Designing a nanobody against a RelE/ParE family toxin

A surface that mixes oily side chains with charged ones asks two things of a binder. It has to cover the nonpolar part closely, and it has to offer partners to the polar groups it takes out of water along the way. The site here is such a surface, with strands, helices and loops placing hydrophobic residues among several carboxylates. It belongs to a type II toxin-antitoxin system toxin of the RelE/ParE family, from Haloferacales. All structures and binding effects described here are computed, and none has been measured.

The target sequence is MSVARLKETLESLSKTVFEKQFRLDYQDLEDKVQEAVAEAIEELATEYLTEPWNHPQVKYIPDQGEIWRLKIGNQGKDIDHRIFFDINDEGLVFLTVEHRDHAYQS

The starting nanobody is QVQLQESGGGLVQAGGSLRLSCAKSGRTSRIFETGWFRQAPGKEREFVAAISRFRGSTNYADSVKGRFTILRDKGMNTAYLQMNSLEPEDTAVYYCAAGRHYSRTGLDVDFWGQGTQVTVSS

Here is the predicted structure of the unmutated complex.
């Protein structure tokens, strides 16, 4: 995926916020993971914005500060990551992204 | 608002151990860092330890490295400070601190607990 497509996707999302931790995590991801993350966020923020909980890979995590997790990829694969986010009046607030083996456990 | 409640303080003999707990409640979704500061009589409040919420990265003041361990619960509402090999110089009120950013000075701390007294007798 090109850097230009990524910048276009993120800049066009109207109801999203990217916390500093998420931006740092994202920058450290391999290109193909960055592409998968950008695609997952675009889908969540466009097709599921009003009801993110309807996304099949989203799970609510009440005991970890009442945040949400979006799973991307498949177990044991190069892309097997978790995106953690909050939902509030700013829209979707992306907190961090990590590979499953290093991610904040629910 | 976020509320922080410390527990586990008390009186202990030098060389002993204590474990402090900090329970977080309220809207904790934007809390990225939890840690401990302490204030001894007549001194400035000083940094003790911090742990990042998502990565689990830890930071310690030099004076406590190797003796204190900051931990978090898997359920993530509670942070702990395991204090071993306690010395009289560790006597202080210990404050839980939490916020969006790591803060060694305390200036960027968003929420403070009420404090719990730790007294180490010789």
């Amino acid at each position: 995926m090109s850097v230009a497509r990524l910048k276009e996707t993120l800049e066009s999302l109207s109801k999203t916020v990217f916390e500093k931790q998420f931006r740092l995590d994202y920058q450290d991801l391999e290109d193909k993971v960055q592409e998968a993350v950008a695609e997952a966020i675009e889908e969540l923020a466009t097709e599921y914005l009003t009801e993110p909980w309807n996304h099949p890979q989203v799970k609510y995590i009440p005991d970890q500060g009442e945040i949400w997790r979006l799973k991307i990829g498949n177990q044991g694969k190069d892309i097997d990551h978790r995106i953690f986010f909050d939902i509030n009046d700013e829209g979707l607030v992306f907190l961090t992204v990590e590979h499953r083996d290093h991610a904040y456990q629910s | 608002q976020v509320q922080l409640q410390e527990s586990g303080g008390g009186l202990v003999q030098a060389g002993g151990s204590l474990r402090l707990s900090c329970a977080k409640s309220g809207r904790t979704s934007r809390i990225f860092e939890t840690g401990w500061f302490r204030q001894a009589p007549g001194k400035e409040r000083e940094f003790v330890a911090a742990i990042s919420r998502f990565r689990g990265s830890t930071n310690y003041a030099d004076s406590v490295k190797g003796r204190f361990t900051i931990l978090r619960d898997k359920g993530m509402n509670t942070a702990y400070l395991q204090m071993n090999s306690l010395e009289p110089e560790d006597t202080a009120v210990y404050y839980c601190a939490a916020g969006r950013h790591y803060s060694r000075t305390g200036l960027d701390v968003d929420f403070w607990g009420q404090g719990t007294q730790v007294t180490v007798s010789s």

Residues are numbered sequentially along each chain, with no antibody numbering scheme. Every mutation is in the nanobody, and each step is compared with the working design, the best one up to that point.

The first step puts threonine in place of Ser29 and tryptophan in place of Arg30, both in CDR1. Ser29 hydrogen-bonds to the target's Asp86 and, backbone to backbone, to Gly65. Arg30 forms salt bridges with the target's Glu19 and Glu90 and rests on Val93. Predicted affinity falls, and the variant has no reliable placement on the target. Lost charge pairing or added bulk could be responsible.

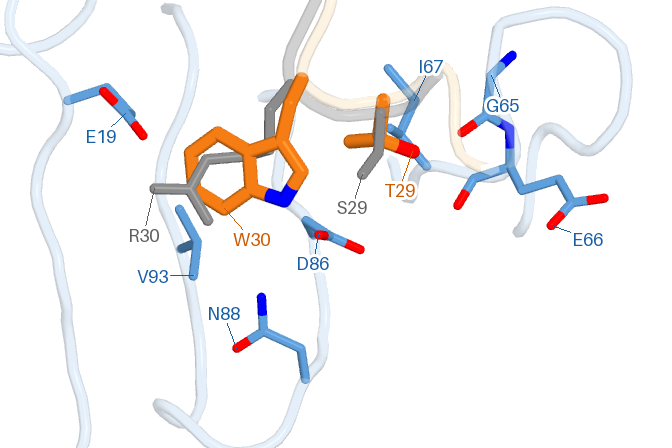
Threonine at 29 and tryptophan at 30, overlaid on the earlier pose near the target's Glu19, Gly65 and Asp86, with old side chains gray, new ones orange and target residues blue. Dashes in these pictures mark polar contacts in a single prediction; the text follows the consensus of the predictions, so the two can differ.

Next comes tyrosine in place of both Phe32 in CDR1 and Arg100 in CDR3. Phe32 lies against the target's Glu19, Gln21 and Leu95, while Arg100 pairs with Glu19. The change is predicted to be deleterious. With no dependable pose, the cost of removing a charge cannot be separated from that of adding a hydroxyl at 32.

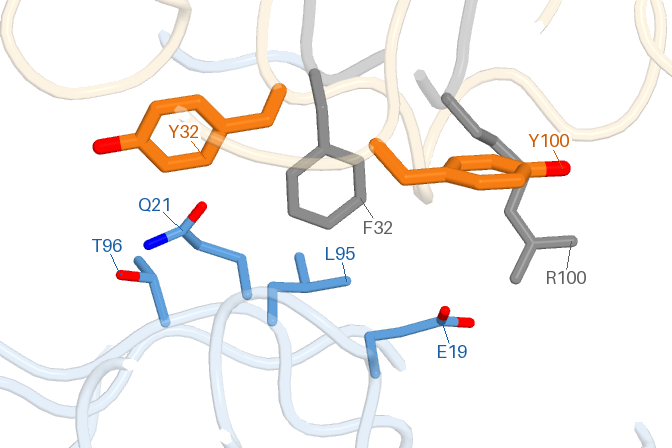
Tyrosines at 32 and 100, with the target's Glu19, Gln21 and Leu95.

The third step tries proline in place of Arg30, the partner of the target's Glu19 and Glu90, and asparagine in place of Arg53. This CDR2 arginine hydrogen-bonds to the backbone of the target's Gln64 and leans on Tyr104. Predicted affinity drops, and the binding mode is uncertain. Two positive charges leave an acidic site, and proline may also constrain the loop.

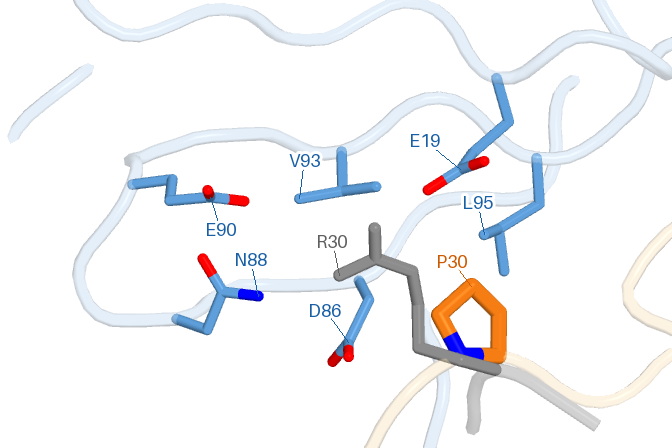
Proline at 30, with the target's Glu19, Glu90 and Val93.

Lysine in place of Arg30 keeps a positive charge at the position facing the target's Glu19 and Glu90. It comes with asparagine in place of Arg55, a CDR2 residue that forms a salt bridge with the target's Asp25 and touches Glu98. This pair is predicted to be deleterious and yields no trustworthy complex. Perhaps lysine cannot match arginine's hydrogen bonding, or perhaps the charge at 55 is missed.

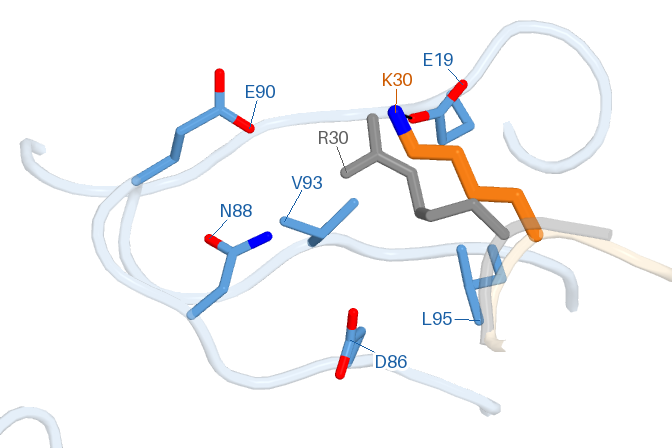
Lysine at 30, with the target's Glu19, Asp86 and Glu90.

Step five is a single mutation, tyrosine in place of Phe54. This CDR2 ring sits against the target's Ile67, Leu95, Thr96 and Tyr104. Predicted affinity falls, and the variant's position is unresolved. The only addition is a hydroxyl, which suggests that the patch lacks either room or a hydrogen-bond partner for it.

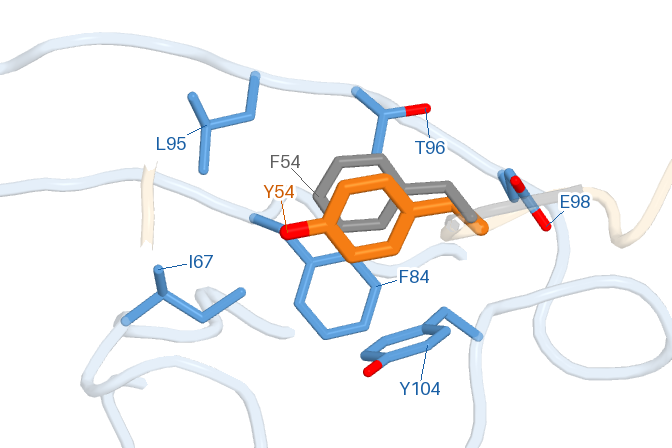
Tyrosine at 54, overlaid on the earlier pose among the target's Ile67, Phe84, Leu95 and Thr96.

Lysine in place of Arg30 returns, now with tyrosine in place of Arg53. The first arginine reaches the target's Glu19 and Glu90, and the second its Gln64 and Tyr104. The result is a fall in predicted affinity, with no clear pose. The lysine is shared with step four, but it is never tried alone, so the blame remains open. The starting sequence is still the working design.

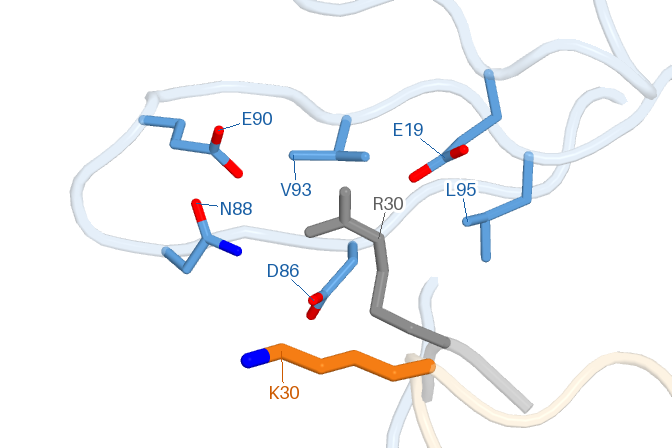
Lysine at 30, overlaid on the earlier pose beside the target's Glu19 and Glu90.

Step seven combines leucine in place of Phe32, which touches the target's Glu19, Gln21 and Leu95, with arginine in place of Tyr102, a CDR3 residue with no consistent target contact. Predicted affinity rises, and both mutations enter the working design. Leu32 touches only Gln21. Arg102 lies along Gln21 with a backbone hydrogen bond, forms a salt bridge with the target's Asp25 and hydrogen-bonds to Thr96.

The nanobody also shifts. Its Arg55 lets go of Asp25, and its Phe54 trades the target's Leu95 and Tyr104 for Gln64 and Phe84. Bringing a new cation to an acidic surface is a plausible source of the gain, though the smaller residue at 32 may help too.

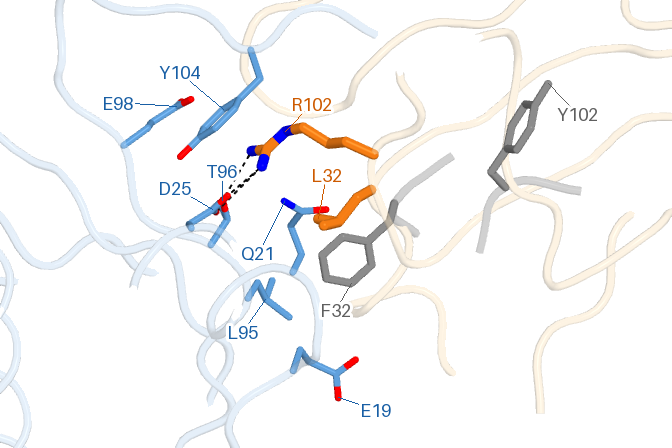
Leucine at 32 and arginine at 102, with the target's Gln21, Asp25 and Thr96.

The next mutation is asparagine in place of Phe54, whose ring now meets the target's Gln64, Ile67, Phe84 and Thr96. It is predicted to be deleterious, and no firm pose emerges. A small polar amide is probably a poor cover for this largely nonpolar patch.

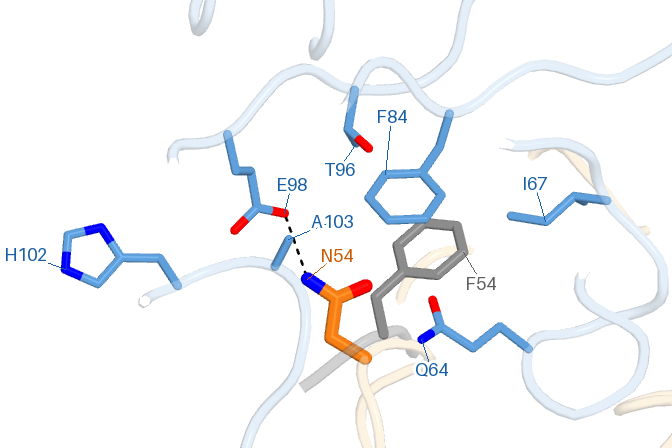
Asparagine at 54, with the target's Gln64, Ile67, Phe84 and Thr96.

Step nine puts tyrosine in place of Phe54, at that same patch, and asparagine in place of the nanobody's Arg104, a CDR3 residue without a stable target contact. Predicted affinity falls sharply, and the complex is poorly defined. This agrees with the earlier tyrosine result, although the loss of Arg104 may contribute.

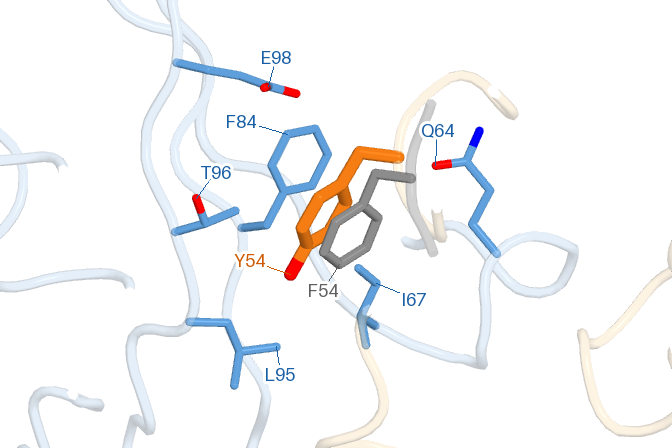
Tyrosine at 54, with the target's Ile67, Phe84 and Leu95.

Back in CDR1, glycine in place of Ser29 removes a side chain that touches and hydrogen-bonds to the target's Asp86. Predicted affinity goes down, with no convincing placement. Glycine has no hydroxyl to offer the carboxylate, and it may loosen the loop as well.

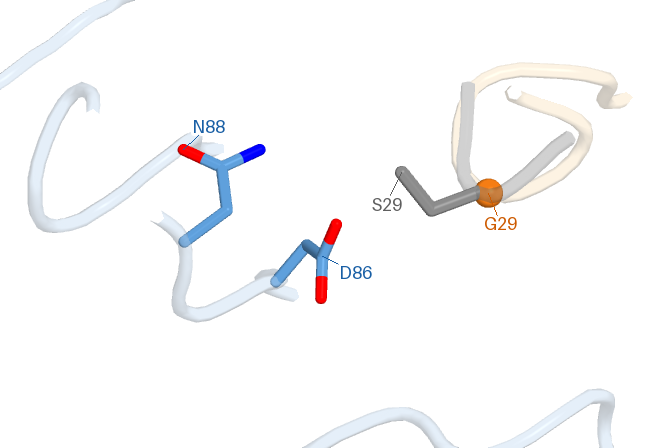
Glycine at 29, with the target's Asp86 and Asn88.

Methionine in place of Phe54 offers a flexible, nonpolar chain where the ring meets the target's Gln64, Ile67, Phe84 and Thr96. The mutation is predicted to be strongly deleterious. There is no reliable pose to inspect, but the result suggests that the ring's flat, rigid shape matters in addition to its oiliness.

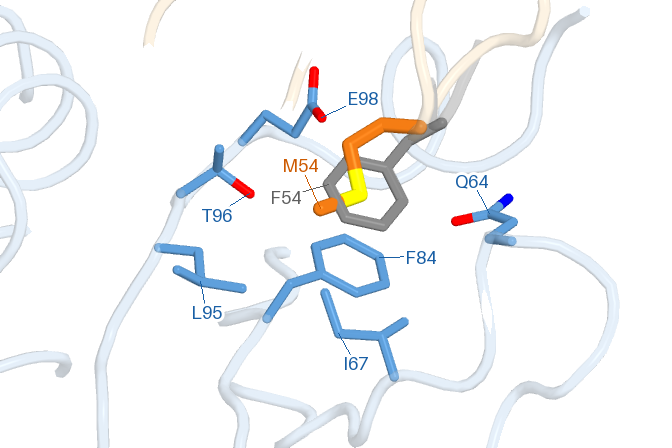
Methionine at 54, with the target's Gln64, Ile67, Phe84 and Thr96.

Step twelve places aspartate in place of Gly56, a CDR2 residue that makes no lasting contact with the target. This is predicted to be beneficial, and Asp56 joins the working design. It only grazes the target's Gln64. Elsewhere, framework residue Arg72 gains a hydrogen bond to the backbone of the target's Asp63, while Arg102 loses its links to Asp25 and Thr96. These contacts do not clearly explain the gain, which might come from a steadier CDR2 loop.

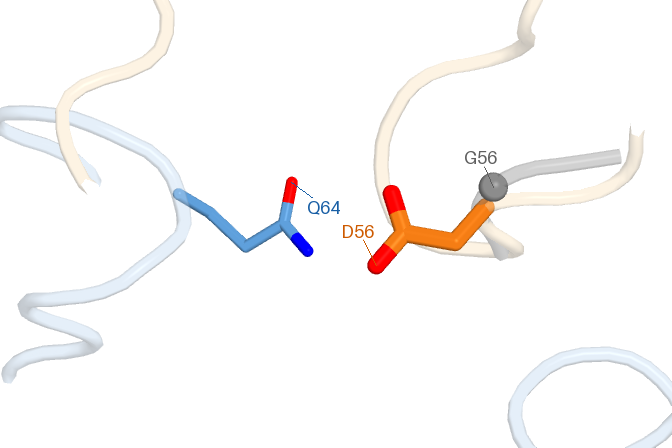
Aspartate at 56, with the target's Gln64.

Phenylalanine in place of Leu32 and tyrosine in place of Arg102 restore the original residues at both positions. Leu32 touches the target's Gln21, as does Arg102, which by now pairs with Glu98. Predicted affinity falls. Phe32 reaches Gln21, Leu95 and Thr96, and Tyr102 keeps the Gln21 contacts but cannot form the salt bridge. Hydrogen bonds from the nanobody's Phe54 to Gln64 and from its Arg72 to Asp63 also disappear. The wider packing at 32 apparently does not make up for these losses.

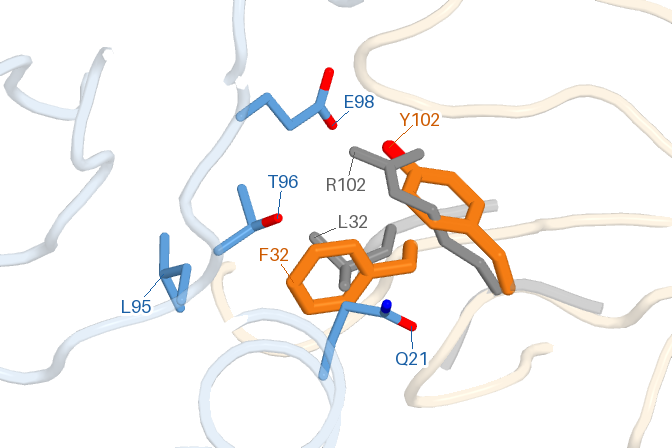
Phenylalanine at 32 and tyrosine at 102, with the target's Gln21, Leu95, Thr96 and Glu98.

Step fourteen puts leucine in place of both Arg100 and His101 in CDR3. Arg100 has a salt bridge with the target's Glu19, and His101 rests on Lys20. Predicted affinity rises, and the working design takes both leucines. Leu100 just brushes the target's Gln21, while Leu101 fits against Lys20 and Gln21. The nanobody's Arg30 loses its salt bridge with Glu90 but still pairs with Glu19, which may make Arg100 dispensable. Leucine could suit the hydrocarbon portions of Lys20 and Gln21, though neither mutation is tested separately.

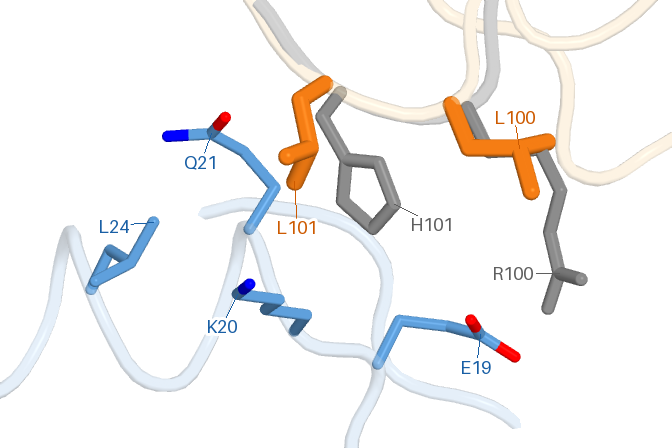
Leucines at 100 and 101, with the target's Glu19, Lys20, Gln21 and Leu24.

The following step pairs alanine in place of Glu33, a CDR1 residue with no regular target contact, with leucine in place of Phe54. The ring now contacts the target's Gln64, Ile67, Phe84, Leu95 and Thr96, and its backbone hydrogen-bonds to Gln64. Predicted affinity falls a long way. Ala33 makes no steady contact either, and Leu54 holds only Ile67 and Phe84. The pose shifts, breaking the links from the nanobody's Ser29 to Asp86, Arg53 to Gln64 and Arg55 to Glu98. An underfilled patch may be unsettling the contacts around it.

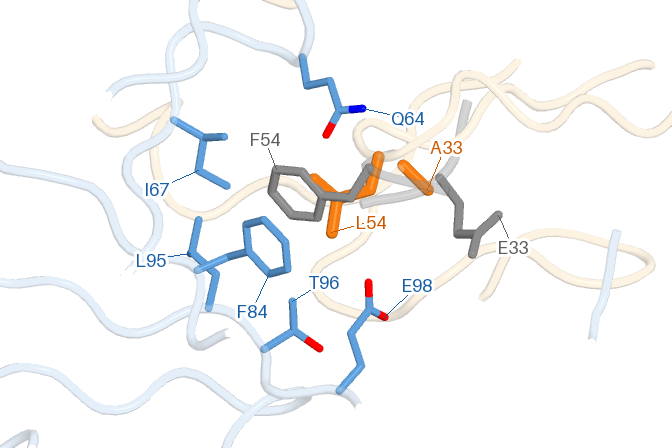
Leucine at 54 and alanine at 33, with the target's Ile67, Phe84, Leu95 and Thr96.

Step sixteen uses asparagine in place of both Arg55 and Arg102. Each forms a salt bridge with the target's Glu98, and Arg102 also holds Gln21. The pair is predicted to be highly deleterious, and the nanobody finds no well-defined position. Short, neutral amides would leave Glu98 without these positive partners, although how much each arginine contributes is unknown.

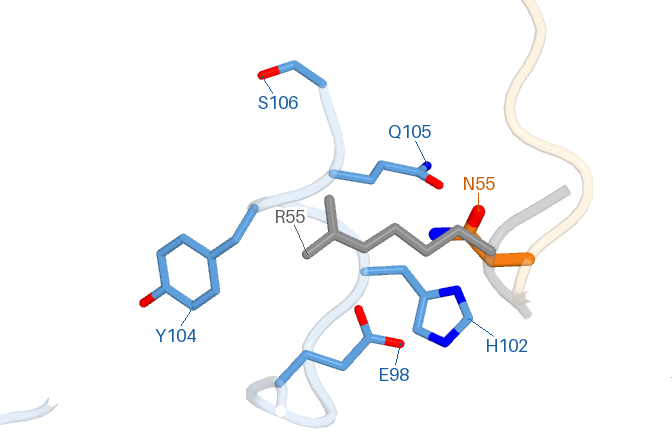
Asparagine at 55, overlaid on the earlier pose near the target's Glu98 and Tyr104.

Glycine in place of Ser29 is then combined with leucine in place of Phe54. This alters both the hydrogen-bond partner of the target's Asp86 and the ring over Ile67, Phe84 and Leu95. Predicted affinity drops steeply, with no credible pose. Either mutation, or both, could account for it.

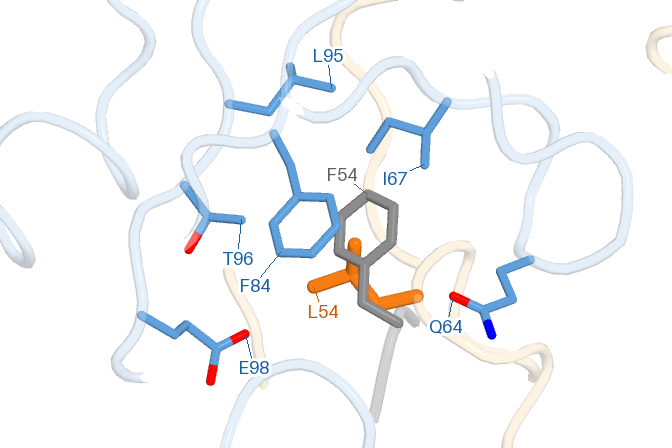
Leucine at 54, with the target's Ile67, Phe84 and Leu95.

Step eighteen tests leucine in place of Phe54 alone, where the ring spans the target's Gln64, Ile67, Phe84, Leu95 and Thr96. There is a large fall in predicted affinity. Leu54 keeps the backbone hydrogen bond to Gln64 and touches Ile67, Phe84 and Thr96, but no longer lies against Gln64 or Leu95. Its neighbors rearrange: Ser29 moves from the target's Asp86 to Asn88, Arg53 switches from Gln64 to Asp86, Leu32 reaches Leu95, and Arg55 stops resting on Glu98. This mutation is thus costly by itself, probably because leucine cannot fill the ring's space.

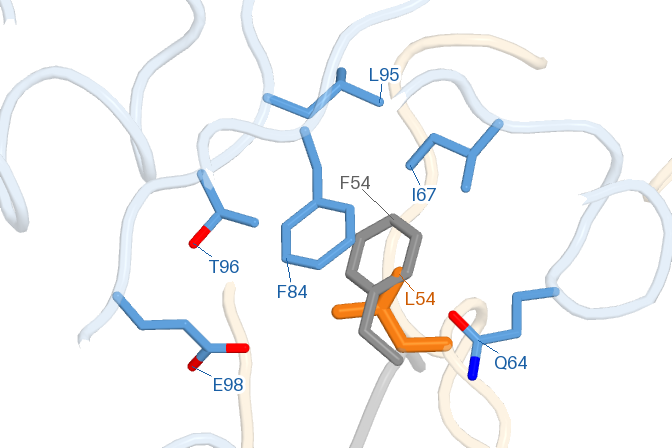
Leucine at 54, with the target's Gln64, Ile67, Phe84, Leu95 and Thr96.

Glycine in place of Ser29 is also tried alone in this working design, where the serine hydrogen-bonds to the target's Asp86. It is predicted to be strongly deleterious. Gly29 makes only faint contact with the target's Ile67 and Leu95, the pose shifts, and the nanobody's Arg55 no longer lies against Glu98. As in step ten, the serine seems to help hold CDR1 in position.

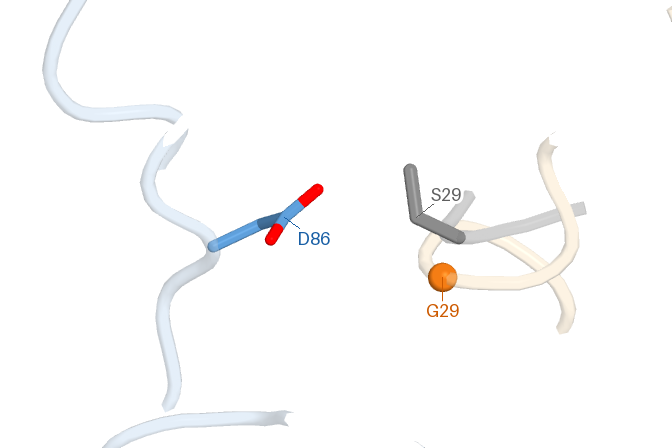
Glycine at 29, with the target's Asp86.

The best design overall is the one from step fourteen, carrying Leu32, Asp56, Leu100, Leu101 and Arg102. Its predicted affinity is far above that of the starting nanobody, and its modelled interface is moderately confident.

Its sequence is QVQLQESGGGLVQAGGSLRLSCAKSGRTSRILETGWFRQAPGKEREFVAAISRFRDSTNYADSVKGRFTILRDKGMNTAYLQMNSLEPEDTAVYYCAAGLLRSRTGLDVDFWGQGTQVTVSS

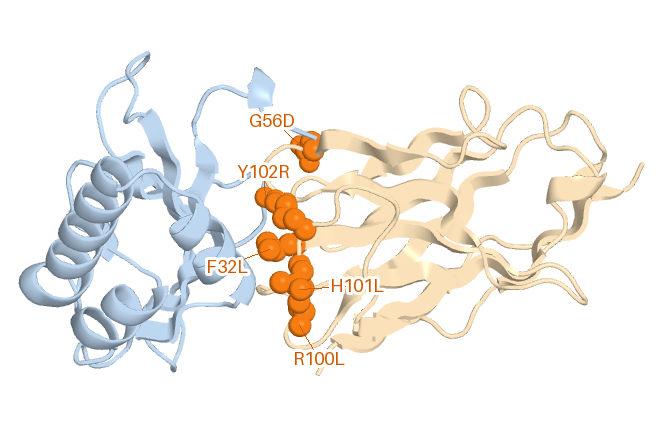
The whole final complex, with the target pale blue, the nanobody pale orange and the side chains that differ from the start as orange spheres.

The predictions favor a binder built around phenylalanine at 54, covering the target's Ile67, Phe84, Leu95 and Thr96 and meeting Gln64. They also favor serine at 29, with its hydroxyl on the target's Asp86. These positions have the clearest support, since single mutations at each lower predicted affinity.

Around them, the favored design answers the target's acids with arginines, at 30 for Glu19 and at 55 and 102 for Glu98. Leucines at 32 and 101 lie against the target's Gln21, with Leu101 also on Lys20, while Leu100 shows that an arginine at 100 can be spared. Along the target's Asp63 and Gln64, the nanobody's Arg53 and Arg72 hydrogen-bond to the backbone, and Asp56, favored over glycine, hydrogen-bonds to Gln64 in the final model. Apart from Asp56, these preferences rest on paired mutations or on modelled contacts alone.

The changes to avoid, according to the predictions, are tyrosine, asparagine, methionine or leucine at 54, glycine at 29, and removing both of the arginines that face the target's Glu98. Replacing Arg30 or Arg53 also calls for caution, since every pair that includes either one is predicted to be deleterious.